# A nanobody against a CVNH domain-containing protein from Hypocreales

The nanobody covered a patch of this Hypocreales CVNH domain-containing protein made up of a tryptophan-bearing loop, an acidic loop beside it, and charged residues on neighboring strands. All structures and binding outcomes here came from computation, and none was measured.

Target sequence: MKYSAIILSAGLVATAAAKDVSVCKGTGFTECIPITSAWTCDNLESKDGRPFVSGKVTSWGSCDIFSKSGCTGISNTVDTDGWSKFPFDVLSIRC

Starting nanobody: EVQLVESGGGLVQTGDSLRLSCAASGSTSRIKDMAWFRQAPGKQRELVARVSSRGTTAYADFAKVRFTISRDTAKQTVYLQMSSLRPEDTAVYYCAVSGGRLDYWGQGTQVTVSS

Computed backbone of the complex, before any changes:
């Protein structure tokens, strides 16, 4: 598997794990592609140049979304409820 | 920082019910998703159920009929009601919460179902 086993300890453990996300070129979750993203920044590639304007986490949990490549610019959170319209065009993501 | 306190595990018999609870405390305002995972001996951790901040739920196939996840947003507490328990449900059950890119995990609570 891509990620480590959960480390169990006497205290609280926080781990980052890869998450599945659907990012879409149409509002309302239309024209979507699946991506897998983890704790490092992932730039979203659009083959036809159209921006990603909606999306949601499809596995579990949440991720940070960014308006510029390299996880820079304006940021917000995407979760399993998602955004039927992102608050900005999303160019990168970090889960 | 988020701290998670799990409770409700134990030893039960096939057919019994259990209710697991997990209370989140600390910097909880940014929590978006809460979930239960489980890990049986020799197996990888698997998602049991998740619930969003708006209350939208999803379940693993094995849990759809017998388990119910719920969330009290005011208390930032997530529950897992398990019914008709079977020996194959024996596992350590972990509470997890996610906010932004940060995930927090509880220490786990053992559920053991005897035949």
């Amino acid at each position: 598997m891509k990620y480590s086993a959960i480390i169990l300890s006497a205290g609280l453990v926080a781990t980052a794990a890869a998450k599945d996300v659907s990012v879409c070129k149409g509002t309302g979750f239309t024209e979507c592609i699946p991506i897998t993203s983890a704790w490092t920044c992932d730039n979203l590639e659009s083959k036809d140049g159209r921006p990603f304007v909606s999306g949601k986490v499809t596995s579990w949990g949440s991720c940070d979304i960014f308006s510029k490549s390299g996880c820079t610019g304006i940021s917000n959170t995407v979760d399993t409820d998602g955004w039927s319209k992102f608050p900005f065009d999303v160019l990168s993501i970090r889960c | 920082e988020v701290q998670l306190v799990e409770s409700g595990g134990g030893l039960v018999q096939t057919g019994d019910s259990l209710r697991l609870s997990c209370a989140a405390s600390g910097s909880t305002s940014r929590i978006k998703d809460m979930a239960w995972f489980r890990q049986a001996p020799g197996k990888q951790r698997e998602l049991v159920a998740r619930v969003s901040s708006r209350g939208t739920t999803a379940y693993a196939d094995f849990a759809k009929v017998r388990f119910t996840i719920s969330r009290d947003t005011a208390k930032q507490t997530v529950y897992l009601q398990m019914s008709s328990l079977r020996p194959e449900d024996t596992a350590v059950y972990y509470c997890a919460v996610s906010g932004g890119r940060l995930d927090y995990w509880g220490q786990g609570t053992q559920v053991t179902v005897s035949s």

Residues are numbered sequentially along each chain, not by an antibody scheme. Initially, CDR1 and CDR2 met the target's Ser59–Ser62 and Asp79–Asp81 loops. CDR3 ran from target Trp60 toward Lys19, Asp64 and Arg94. Each candidate was built on, and compared with, the best design so far, called the incumbent.

## Around the target's Trp60 loop

The first candidate, D33W with Y104W, was predicted to bind far more weakly and yielded no reliable docked structure. Binder Asp33 had hydrogen-bonded to target Thr80 and the Gly61 backbone, whereas binder Tyr104 had no lasting contact. An indole may have been too bulky for the Asp33 site.

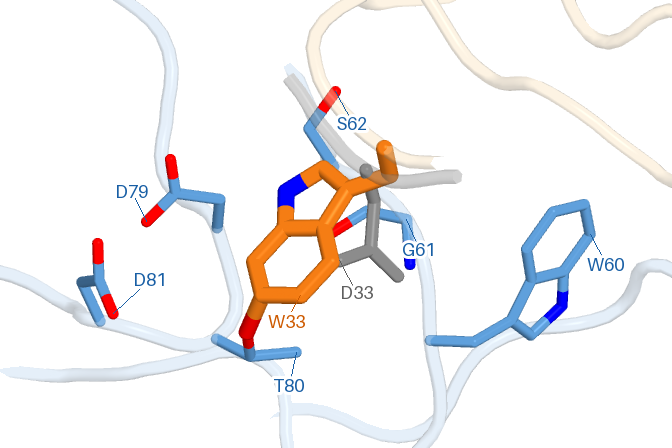
D33W near target Trp60, Gly61 and Thr80, with the old side chain gray, the new one orange and target residues blue. In every panel, a dashed line is a polar contact in that particular model; some don't hold up in repeat predictions, and the text doesn't count them.

R50S with R101K was also predicted to diminish binding greatly, leaving the placement uncertain. Binder Arg50 had lain against target Ser59, Trp60 and Thr80, a span that serine probably could not cover. The CDR3 substitution retained a positive charge where the binder had faced target Arg94.

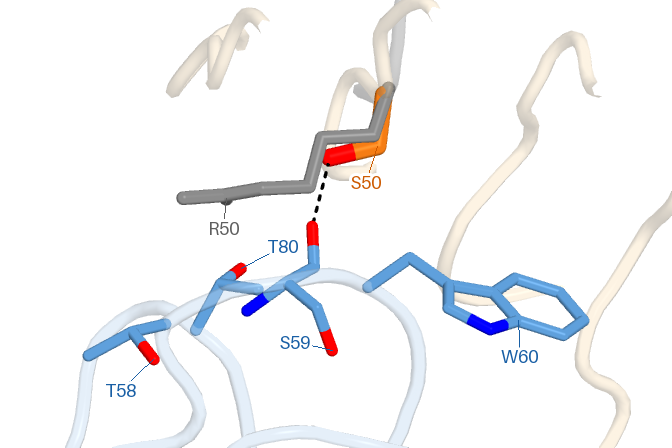
R50S beside target Ser59, Trp60 and Thr80.

For S98T with D103Y, predicted binding was much weaker, again without a dependable model. Binder Ser98 had hydrogen-bonded to target Lys19 and Ser62, and binder Asp103 had formed a salt bridge with Lys19. Tyrosine removed that charge, while threonine's extra methyl may have crowded the loop.

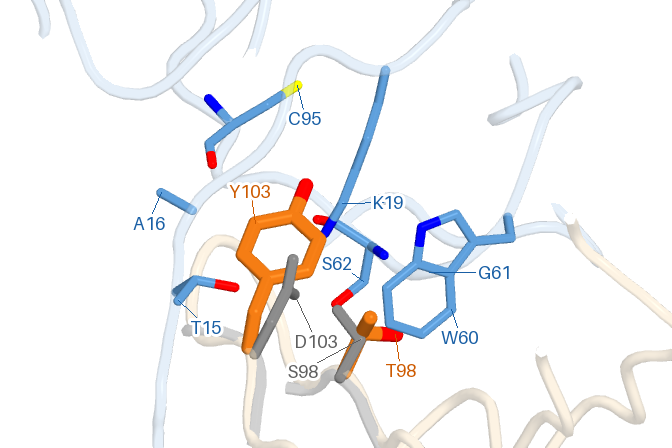
S98T and D103Y overlaid on the earlier pose, near target Lys19, Trp60 and Ser62.

D33N with G99L underperformed heavily in silico. Binder Asn33 kept the hydrogen bond to target Thr80 but lost the one to Gly61, and Leu99 gave up glycine's backbone bond to target Ser62. The whole nanobody shifted, so the loss could not be assigned to one site.

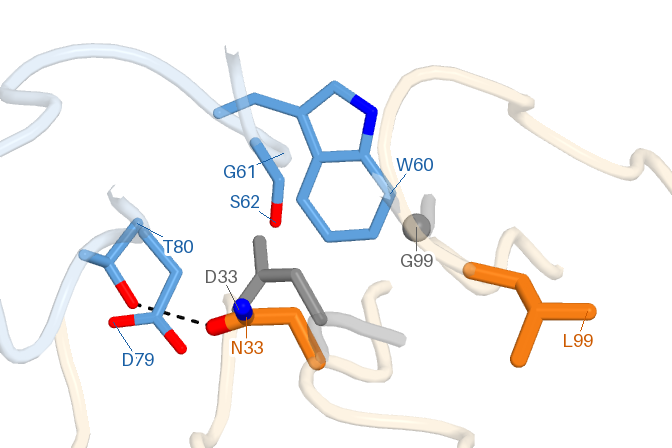
D33N and G99L near target Gly61, Ser62 and Thr80.

## CDR1, CDR3 and the flanking strands

K32H with R101W was predicted to boost binding and became the incumbent. Binder His32 retained lysine's contacts with target Ser62, Thr77 and Asp79 and added a hydrogen bond to Asp79. Binder Trp101 still touched target Asp64, Arg94 and Cys95 and also reached Trp39. Replacing arginine plausibly relieved repulsion from Arg94 while supplying a broad aromatic face, although either substitution could have driven the gain.

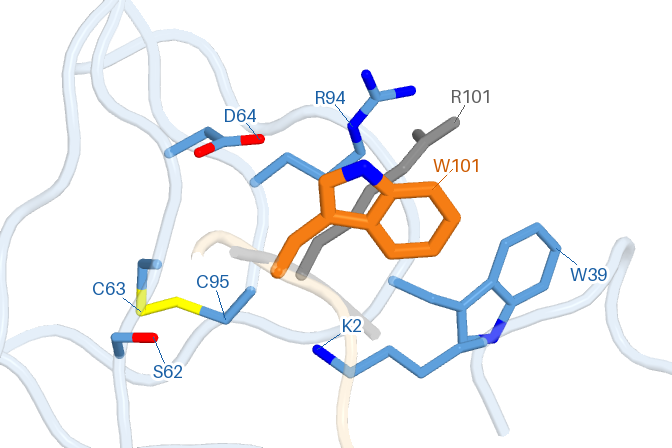
R101W among target Trp39, Asp64, Arg94 and Cys95.

The candidate carrying A96L and G100R was expected to be a much weaker binder. Binder Leu96 still touched target Trp60, but Arg100 traded glycine's backbone bonds with target Ser62 and Cys63 for a hydrogen bond to Ser75. The nanobody moved, and its Trp101 left target Trp39 and Arg94. Added bulk at either site may have prevented a close approach.

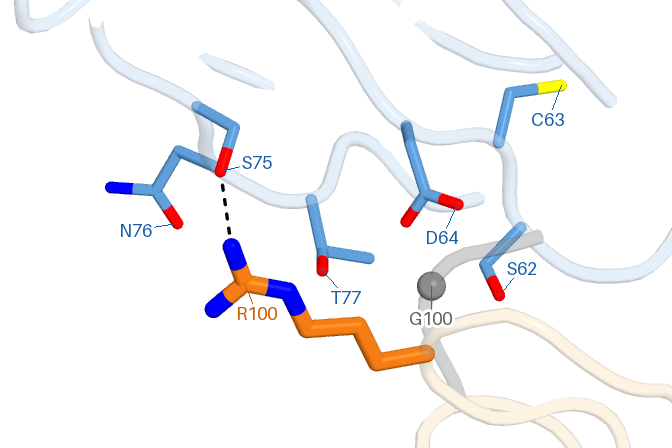
G100R near target Ser62, Cys63 and Ser75.

T56K with Y104V left predicted binding essentially unchanged, and the incumbent stayed. Binder Lys56 only grazed target Asp81, to which threonine had hydrogen-bonded, and Val104 lost tyrosine's marginal contact with target Val13. Neither contact appeared essential in this background.

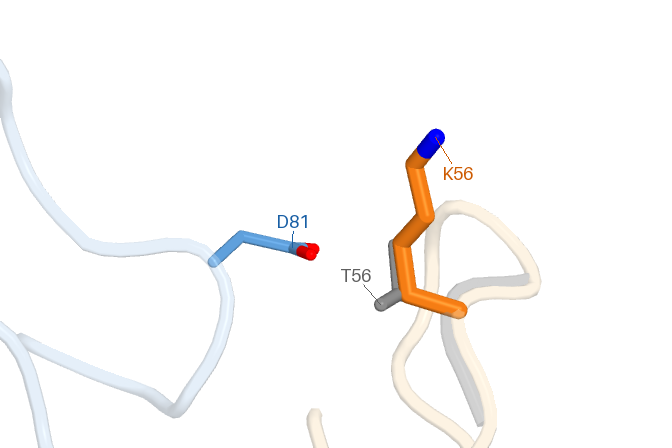
T56K beside target Asp81.

With H32G and G55L, predicted binding was weaker. Glycine at binder position 32 gave up all of histidine's contacts with target Ser62, Thr77 and Asp79. Binder position 55 made no persistent contact before or after, so the missing imidazole was the likelier cause.

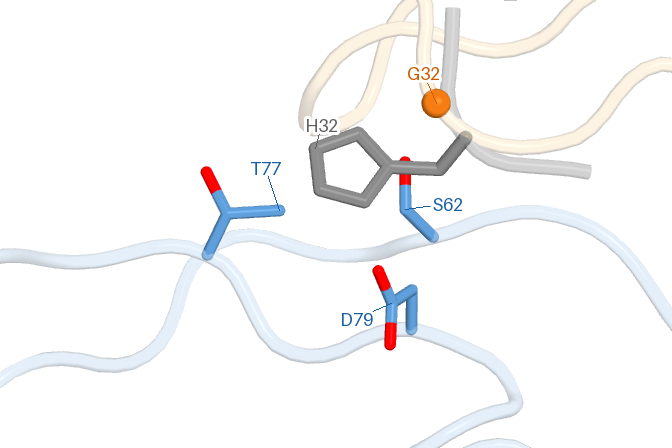
H32G opposite target Ser62, Thr77 and Asp79.

H32Q with G100W underperformed in silico. Binder Gln32 hydrogen-bonded to target Ser62 and Thr77 but no longer to Asp79. Binder Trp100 rested against Thr77 without glycine's backbone bonds, and Trp101 lost target Trp39. As with G100R, a large side chain seemed to disrupt backbone pairing.

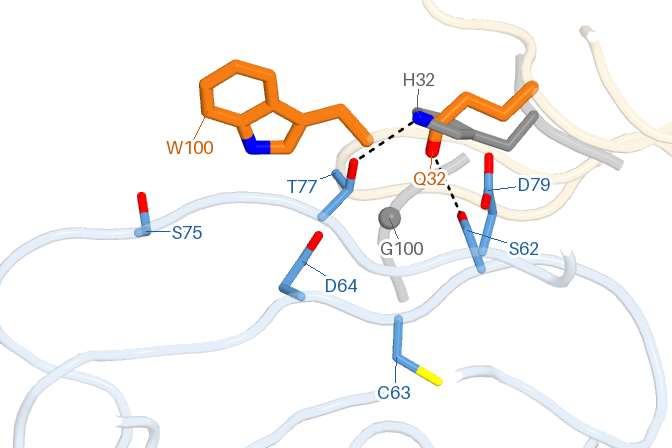
H32Q and G100W near target Ser62, Cys63, Thr77 and Asp79.

## Between the target's Trp60 and Asp81

R50H with S98I was predicted to bind far more weakly, and no trustworthy complex emerged. Histidine may have been too short to reproduce binder Arg50's bonds to target Ser59 and Thr80. Isoleucine lacked the hydroxyl that binder Ser98 had offered to target Lys19 and Ser62.

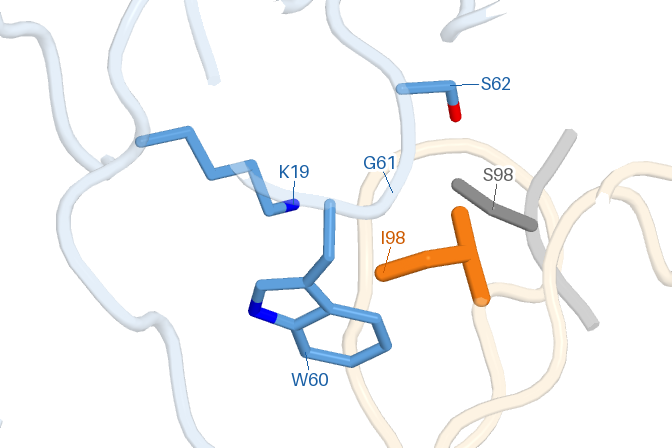
S98I near target Lys19, Trp60, Gly61 and Ser62.

D33Y with D103Q was predicted to diminish binding. Binder Tyr33 spread across both target loops and kept the Thr80 hydrogen bond, but the Gly61 bond vanished, and neighboring His32 lost its hold on target Ser62, Thr77 and Asp79. Binder Gln103 exchanged the Lys19 salt bridge for a bond to the target's Ala17 backbone. The new contacts apparently did not repay these losses.

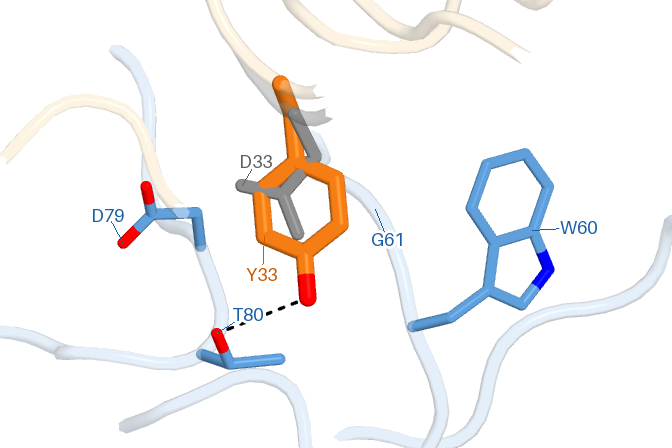
D33Y near target Trp60, Gly61, Asp79 and Thr80, with the old binder overlaid on the new pose.

S53R with T56N outperformed the incumbent in silico and replaced it. The contacts offered little explanation: binder Asn56 hydrogen-bonded to target Asp81 as threonine had, and Arg53 only brushed that residue. A positive charge near the acidic loop may have helped at longer range.

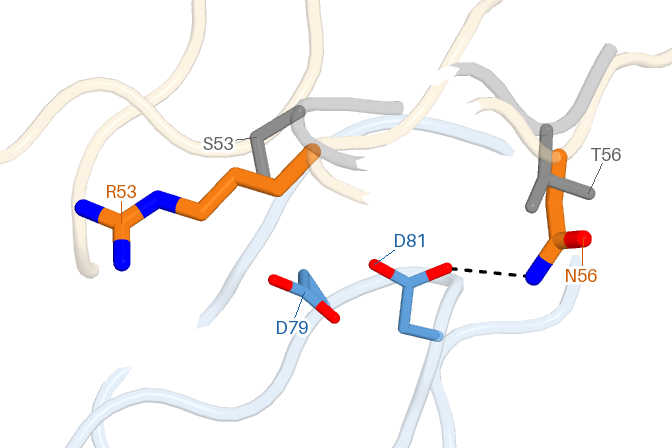
S53R and T56N near target Asp79 and Asp81.

Predicted binding was far weaker for R50E with S98R, which could not be placed reliably. Glutamate could not donate binder Arg50's hydrogen bond to the target's Ser59 backbone. Arginine at binder position 98 introduced bulk and positive charge where serine had met target Lys19, so both substitutions were plausible liabilities.

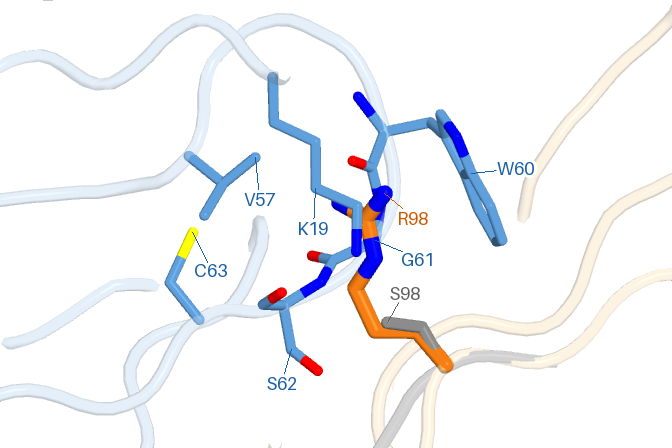
S98R overlaid on the earlier pose, near target Lys19, Trp60 and Ser62.

R50P with S52R was expected to be a much weaker binder. Binder Pro50 lost arginine's contacts with target Ser59, Trp60 and Thr80, and may have distorted its own strand. Binder Arg52 bonded to Thr80 instead of Asp81, and binder Arg54 and Asn56 also lost their Asp81 hydrogen bonds. A new salt bridge from binder Arg53 to target Asp79 did not appear to compensate.

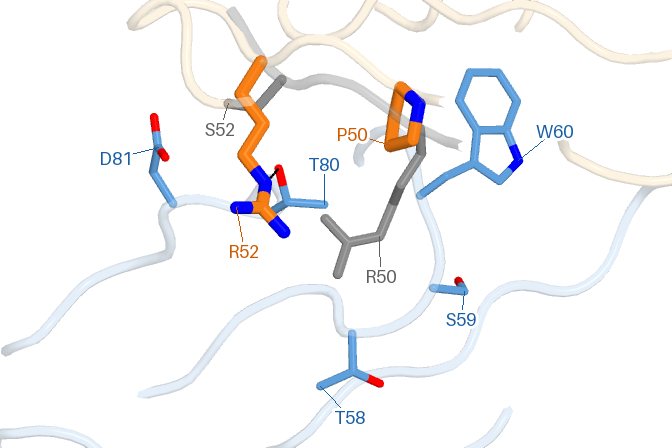
R50P and S52R near target Ser59, Trp60, Thr80 and Asp81.

R50F with G99D was predicted to bind more weakly. Binder Phe50 covered target Ser59, Trp60 and Thr80 but could not hydrogen-bond through its side chain. Binder Asp99 lost glycine's backbone bond to target Ser62, and adjacent Gly100 lost its pairing with target Cys63.

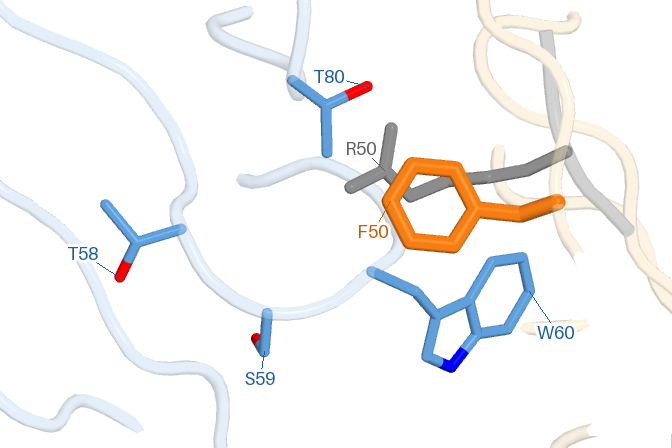
R50F beside target Ser59, Trp60 and Thr80.

For R50Y with G99I, predicted binding was stronger, and this candidate became the incumbent. Binder Tyr50 covered the same residues as phenylalanine while preserving the Ser59 backbone bond, presumably through its hydroxyl. Binder Ile99 made only glancing contact with target Ser62, and Ser98 lost its bonds to Lys19 and the Ser62 backbone. However, CDR3 engaged the target's N-terminal strands: Trp101 reached Ile6 and Ala16, and the Asp103 backbone paired with Thr15. The two substitutions' contributions were not separated.

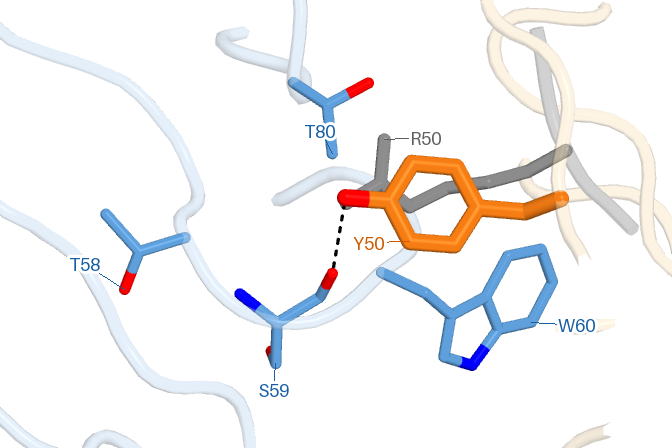
R50Y beside target Ser59, Trp60 and Thr80.

## Polar contacts at the target's Gly61 and Ser62

D33N with Y104W performed about as well as the incumbent in silico and was not retained. Binder Asn33 kept the bonds to target Gly61 and Thr80 without placing a negative charge near Asp79, though binder Gly100 lost its Cys63 pairing. Binder Trp104 contacted target Leu8 and Ala14, as tyrosine now did. This tolerance suggested that D33W and G99L had caused the earlier losses involving these substitutions, although the background had since changed.

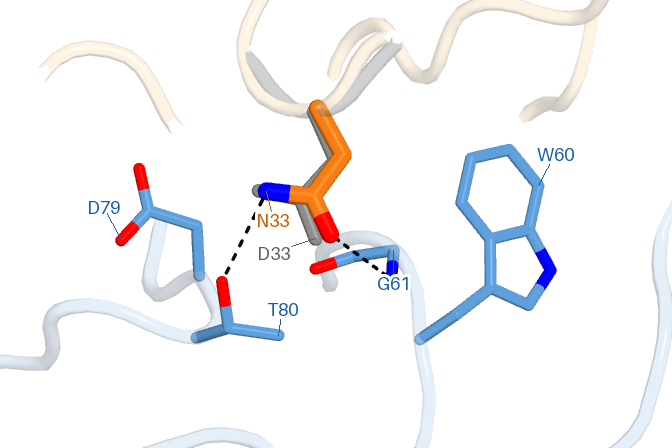
D33N near target Trp60, Gly61, Asp79 and Thr80.

R53S with S98D was predicted to diminish binding sharply. Binder Asp98 gained a salt bridge to target Lys19 and a bond to the Ser62 backbone, while position 53 remained peripheral. Binder Tyr50, however, lost contact with target Ser59. The cost of burying a carboxylate, or of removing positive charge near the acidic loop, may have outweighed the additions.

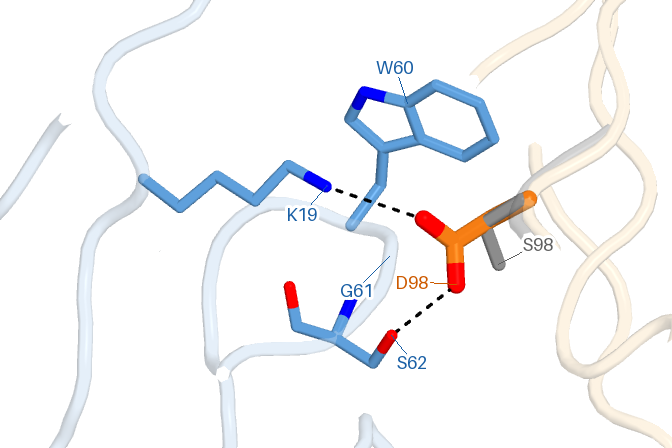
S98D near target Lys19, Trp60 and Ser62, with the old binder overlaid on the new pose.

## The interface as a whole

The best design carried K32H, R50Y, S53R, T56N, G99I and R101W. It was predicted to bind far more tightly than the starting nanobody, with a confidently modelled interface.

Final nanobody: EVQLVESGGGLVQTGDSLRLSCAASGSTSRIHDMAWFRQAPGKQRELVAYVSRRGNTAYADFAKVRFTISRDTAKQTVYLQMSSLRPEDTAVYYCAVSIGWLDYWGQGTQVTVSS

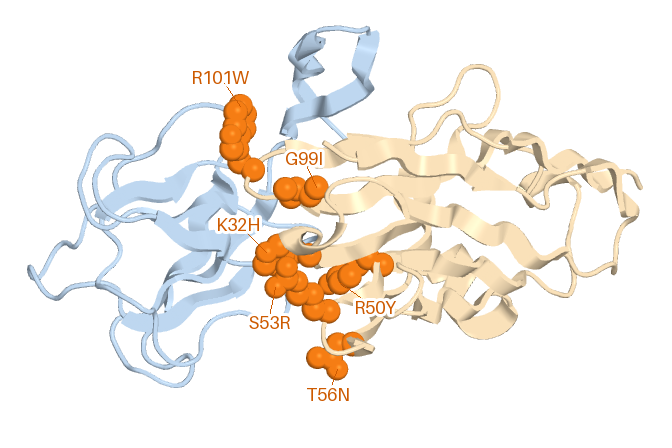
The final complex, with the target pale blue, the binder pale orange and side chains that differ from the start as orange spheres.

Because substitutions came in pairs, the preferences at individual positions remained inferences. The predictions favored surrounding target Trp60 with binder Ala35, Phe37, Ala96, Ser98 and a residue at position 50 that could both cover the loop and hydrogen-bond to Ser59, as tyrosine did. Along target Gly61–Cys63, they favored compact residues: aspartate or asparagine at binder position 33, serine at 98 and glycine at 100.

At the acidic loop, the models favored binder His32 against target Asp79, Ser52 and Asn56 bonding to Asp81, and possibly the nearby charge of Arg53. On the other flank, they favored tryptophan at binder position 101 beside target Trp39 and Arg94, and aspartate at 103 opposite Lys19. Position 104 was comparatively tolerant.

The predictions disfavored bulky residues at binder positions 33 and 100, every replacement tried for Ser98, and short, acidic or purely nonpolar side chains at position 50. New salt bridges or larger side chains generally brought no predicted benefit when existing hydrogen bonds to the target's two loops were lost in exchange.